Engineer: The target is a DinB-like domain-containing protein from Chloroflexota: MDYSEIIISQYQAALEMLKQTIARCPDSIWNSPDDKTRFWHIAYHALFYTHLYLQDSEQAFTPWAKHRKEYQFIGHLPWPPHSPPQISEPYDKDSVLEYLAFCQRQVIERVPQLNPEAASGFDWLPFSKLELQFYTIRHIQQHTGELMERLGTRADVKIDWVGMQHTMPTER

The starting nanobody, numbered sequentially along its chain, is: EVQLVESGGGLVQAGESLRLSCAASGSISNAESSGWYRQPPGKQREGVAAIYLDGRLKYAESVKGRFAISKANAKNTVYLQMNSLRPEDTAVYYCKVFYDWNLYWGQGTQVTVSS

The predicted pose of the binder on its target:
């Protein structure tokens, strides 16, 4: 069975929900100093790991052209002394939406090329590339739900559920 | 937040044994992977051994049969038993844990094996 259409549909559905979550975020919430982890930063983090886990391996990964060093990390760096990442300027909404659109294209380009039975390509994730896609979709939804809760609670904004999406979304 | 501190390194003769410990500051019982890496002088860091949440073990070919990884969840500690040490095992040994969506590295401990 070719799982590519199913995987693409669920990636795009998850990314569409994240896209709407980003698009509808008020300026006051985007980089609110009241949040330990800023709204924009969670969104960027989710997109970075979507991009990373679509690649054949850690060694095959080239960061997005506008990637800023350490911005993928929320909380702390992986190296001692595990300091917080050095974050100066937040990404603006247009930049995060640009990266999201890039991730949507990466899904379409890379999912059909995956060998679903091959190892994930990431030595800390000891499962197949097939399972890695479910893992990654779950990660997108976890962070999207976190952000949706902020919007619902603080701005009375509701993001509609997207059940499936087989094609690239129309540009806005 | 989890900090990792390696210990047990030192200078030994070829054929001797060492046991490395990697103590975590918090629980690692649910860590998806825990492992040991090493960086030989002038070379890139390389994987040595890993233990996964489901109990599977992985070893570099060069250490199979000589090294054994284990994990004591009650002590938040990952061990590397290194037997029949060779001069080529000389390296800084690093602990690495993947836990709660984050990678954590230790500071490293030096192992030097003289002939």

Analyst: Every structure and effect here comes from computational prediction, not measurement.

Engineer: The first trial is Y52T in CDR2, where the binder's Tyr52 rests on target Pro126. How well does the mutant bind?

Analyst: Probably less well than before. No reliable binding pose emerges. Threonine may be too short to replace an aromatic ring against proline.

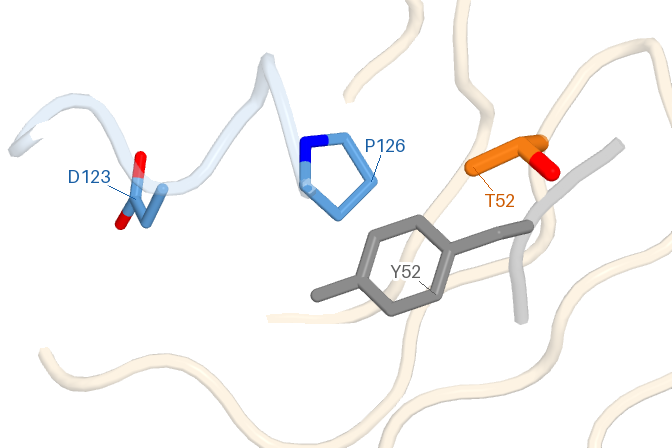
Y52T near target Asp123 and Pro126, with the old side chain gray, the new one orange and target residues blue. Only one of the repeated predictions is pictured each time, with dashes for its possible hydrogen bonds; the discussion ignores those that don't recur across predictions.

Engineer: In CDR3, Tyr104 hydrogen-bonds to target His76 and lies against both it and His82. Should we expect Y104N to help?

Analyst: No, expect a decline. The model cannot place this binder confidently. Small, polar asparagine may cover those histidines poorly.

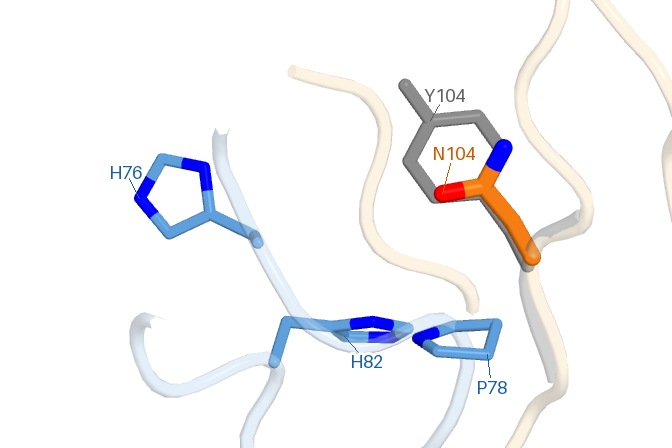
Y104N with target His76, Pro78 and His82.

Engineer: Trp101 in CDR3 packs against target Tyr135 and His139. True or false: W101E changes binding very little.

Analyst: False; predicted binding improves greatly. Glu101 hydrogen-bonds to target His45, His139 and His143. These helical histidines likely suit a carboxylate better than a bulky ring. We carry W101E forward.

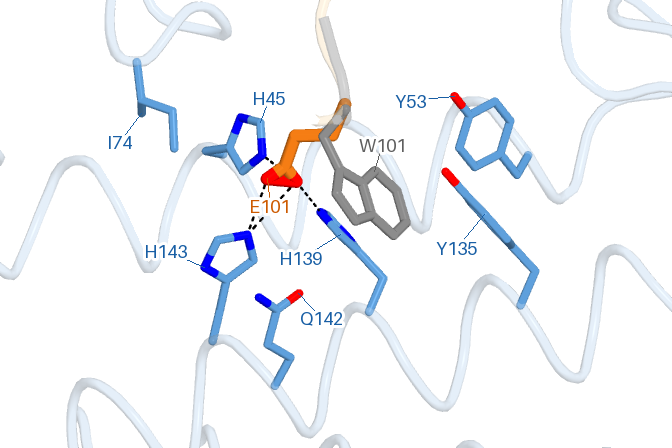
W101E with target His45, Tyr135, His139 and His143.

Engineer: Phe98, also in CDR3, sits against target Trp124 and Leu125. How does F98M alter recognition?

Analyst: Predicted recognition worsens. Methionine keeps Trp124 but loses Leu125, suggesting that a broad ring spans this hydrophobic patch better.

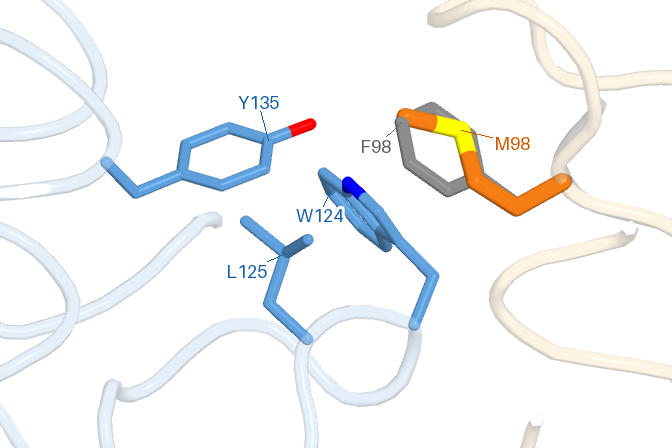
F98M with target Trp124, Leu125 and Tyr135.

Engineer: Leu103 in CDR3 also leans on target Trp124. How does L103R change affinity?

Analyst: It probably leaves it unchanged. Arginine still meets Trp124 and adds a salt bridge to target Glu58, without evident benefit. Leucine stays.

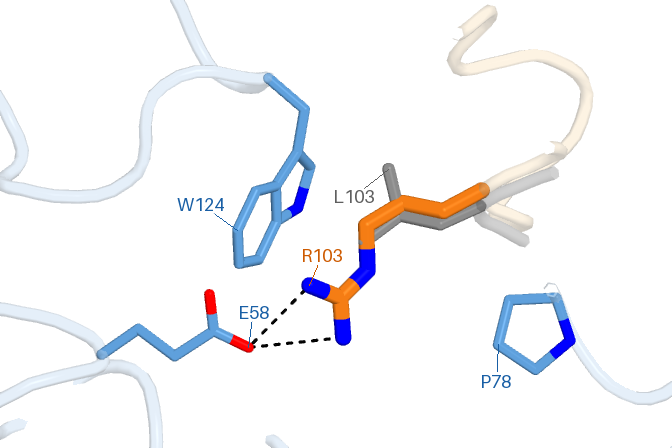
L103R with target Glu58, Pro78 and Trp124.

Engineer: In the best design so far, Tyr104 packs only on target His82. How well does the binder do with Y104V?

Analyst: Probably about as well as before, though valine only grazes target Pro78 and His82. This position may matter less with Glu101 present, since the asparagine trial had Trp101. We keep tyrosine.

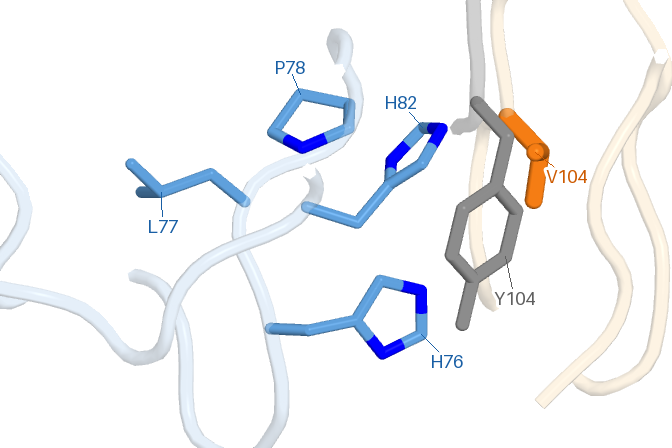
Y104V with target His76, Leu77, Pro78 and His82.

Engineer: Should we expect improvement from Y104F, which removes the hydroxyl from that ring beside target His82?

Analyst: No, expect no meaningful change. Phenylalanine makes the same contact, so the hydroxyl seems dispensable. The mutation is not retained.

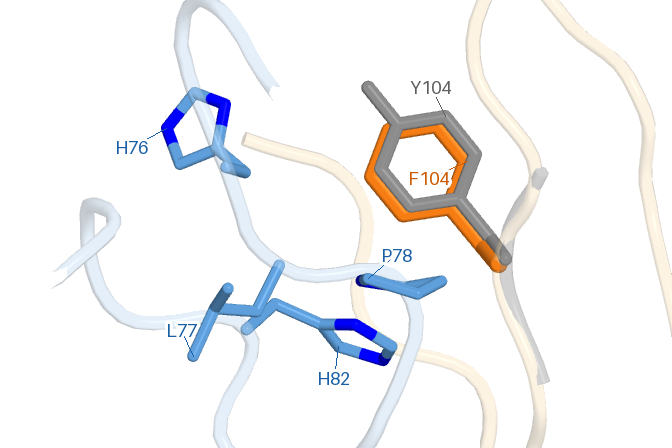
Y104F with target His76, Leu77, Pro78 and His82.

Engineer: In CDR3, Lys96 forms a salt bridge with target Asp123, while Glu101 holds the three histidines. True or false: K96Y+E101R makes little difference.

Analyst: False; predicted binding deteriorates. Tyr96 lies on target Trp124, and Arg101 bonds to target Gln142 instead of the histidines. Contacts shift elsewhere too: binder Lys58 picks up Asp123, and binder Trp105 loses its backbone hydrogen bond to His82. Either mutation could be responsible.

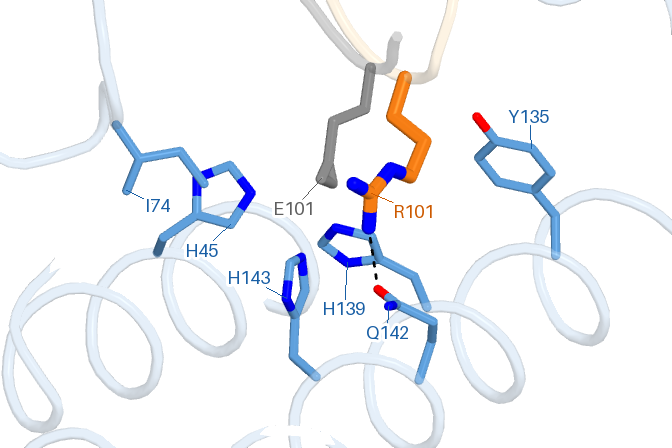
E101R with target His45, His139, Gln142 and His143.

Engineer: Ser33 in CDR1 touches target Trp124, and Arg56 in CDR2 packs on target Pro126 and hydrogen-bonds to its backbone. How does S33A+R56L alter recognition?

Analyst: Predicted recognition is about the same. Ala33 still touches Trp124, while Leu56 only brushes Pro126. A new bond from binder Tyr52 to the target's Asp123 backbone may offset the loss. Neither mutation is kept.

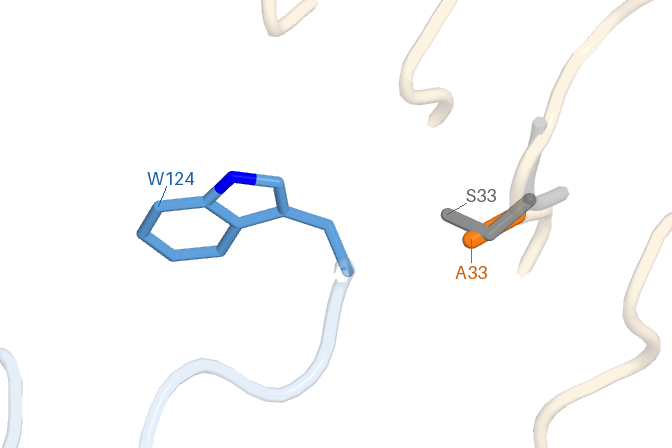
S33A beside target Trp124.

Engineer: Back at Leu103, against target Trp124, how does L103F change affinity?

Analyst: It probably stays about level. Phe103 packs on Trp124. Binder Tyr52 gains contacts with Asp123 and Trp124, but binder Phe98 loses Leu125. Quite different side chains seem able to cover Trp124 from here, and leucine remains.

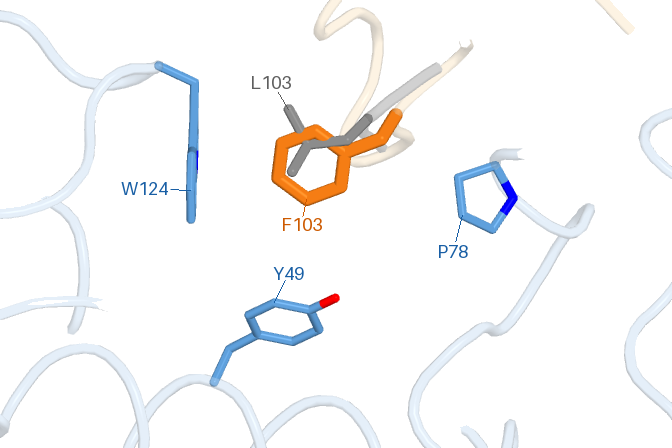
L103F with target Tyr49, Pro78 and Trp124.

Engineer: Tyr52 still rests on target Pro126. How well does the binder do after Y52F?

Analyst: Probably as well as before, so tyrosine stays. Phenylalanine preserves the proline contact. Taken with the threonine trial, this suggests that the ring matters more than the hydroxyl.

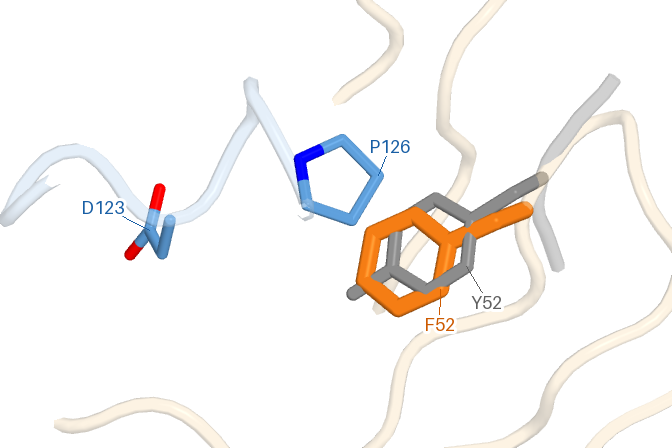
Y52F with target Asp123 and Pro126.

Engineer: Ser33 touches target Trp124, while Asn102 in CDR3 now has no stable partner. Should we expect S33T+N102Q to improve the binder?

Analyst: Yes, improvement is expected. Thr33 packs on Trp124 and hydrogen-bonds to its backbone, and the longer Gln102 reaches the backbone of target His76. Either bond could help secure these target loops, so the credit can't be divided. Both mutations carry forward.

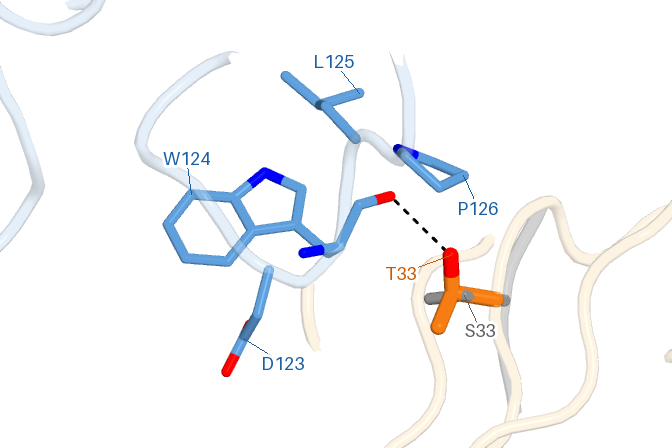
S33T with target Asp123, Trp124, Leu125 and Pro126.

Engineer: Glu32 in CDR1 now just skims target Trp124. True or false: E32L changes binding very little.

Analyst: False; predicted binding improves. Leu32 settles against target Leu125 and Pro126, a nonpolar surface that plausibly prefers a hydrocarbon to a charge. E32L joins the best design so far.

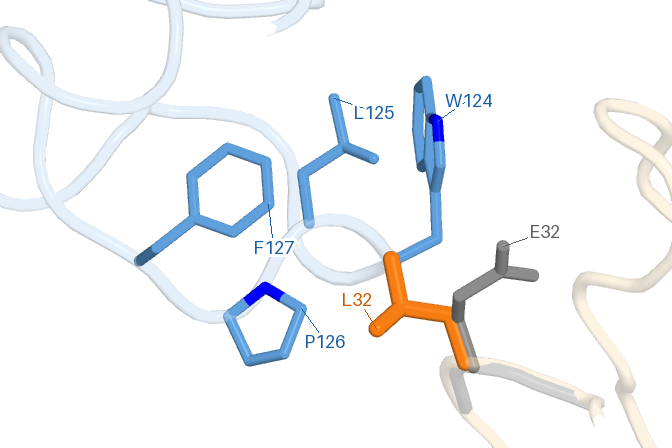
E32L with target Trp124, Leu125, Pro126 and Phe127.

Engineer: Leu32 covers target Leu125 and Pro126, and Phe98 covers Trp124 and Leu125. How does L32R+F98L alter recognition?

Analyst: Predicted recognition worsens sharply. Arg32 finds no lasting partner, Leu98 hardly reaches Trp124, and binder Thr33 loses its hold there too. Stripping cover from the hydrophobic patch is the likely cause, though neither mutation is isolated.

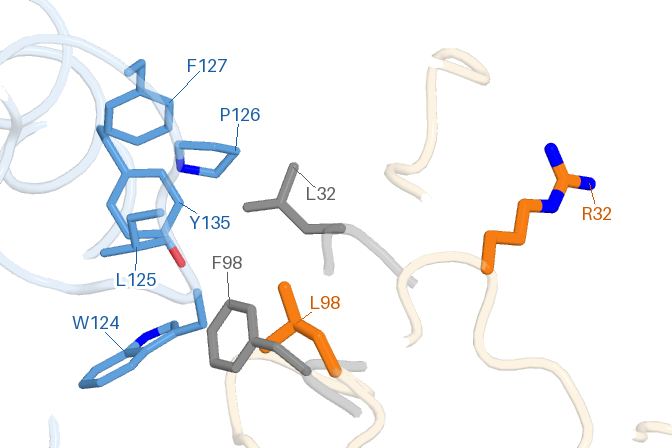
L32R+F98L with target Trp124, Leu125, Pro126 and Phe127.

Engineer: With Phe98 on target Trp124 and Leu125, and Tyr104 on target His82, how does F98S+Y104V change affinity?

Analyst: It probably lowers it a great deal. Ser98 scarcely meets Trp124, and Val104 only brushes Pro78 and His82. Y104V alone was neutral in an earlier design, which points toward the loss of Phe98.

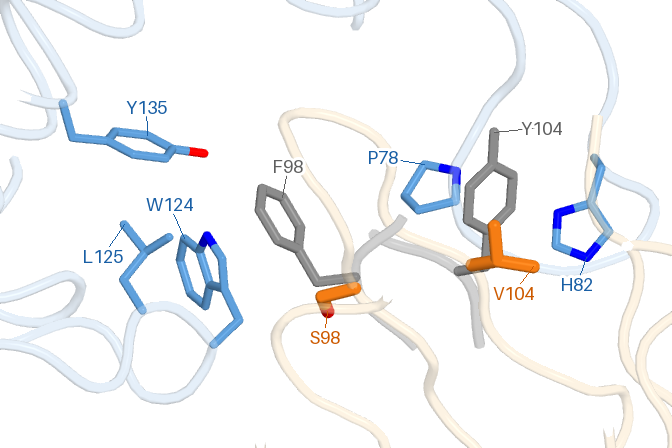
F98S+Y104V with target Pro78, His82, Trp124 and Leu125.

Engineer: Glu101 hydrogen-bonds to target His45, His139 and His143. How well does the binder do after E101L?

Analyst: Probably less well. Leucine rests against His139 but cannot make those bonds, supporting the idea that this site prefers a hydrogen-bond acceptor.

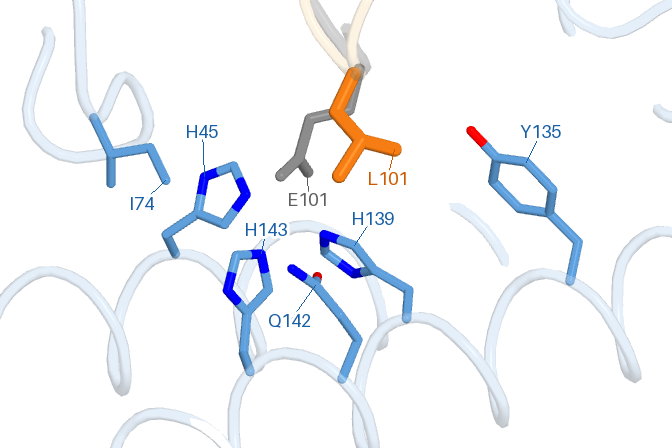
E101L with target His45, Tyr135, His139 and His143.

Engineer: Which design is best overall?

Analyst: The one with E32L+S33T+W101E+N102Q, predicted to bind far better than the start, with a confidently modelled interface: EVQLVESGGGLVQAGESLRLSCAASGSISNALTSGWYRQPPGKQREGVAAIYLDGRLKYAESVKGRFAISKANAKNTVYLQMNSLRPEDTAVYYCKVFYDEQLYWGQGTQVTVSS

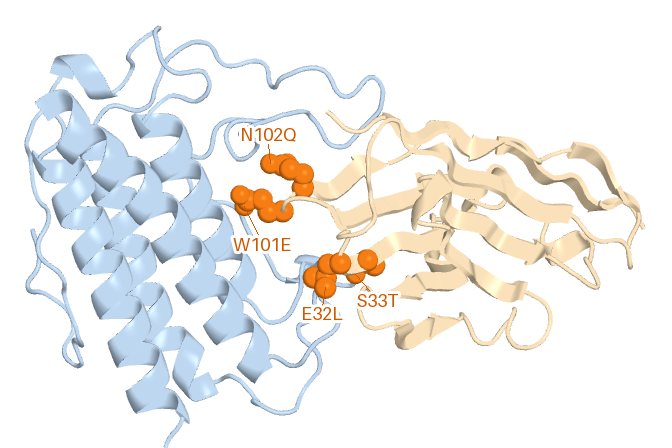
The final complex, with the target pale blue, the binder pale orange and side chains differing from the start as orange spheres.

Engineer: What does this target want from a binder?

Analyst: The predictions favor glutamate at binder position 101, facing target His45, His139 and His143. On the target's Trp124–Pro126 loop, they favor hydrophobic cover: phenylalanine at 98, leucine at 32 and an aromatic ring at 52. Thr33 and Gln102 help as a pair, although Gln102 shows no steady contact in the final model.

Binder Lys96 and Tyr37 engage target Asp123, while framework Trp105 and Gln107 lie along the target's Pro78–His82 loop, but none was tested alone. Position 103 is tolerant, and 104 accepts phenylalanine or valine with Glu101 present.

The predictions argue against nonpolar residues at 101, nonaromatic ones at 98, threonine at 52, a charge at 32 and, at least in the starting design, asparagine at 104.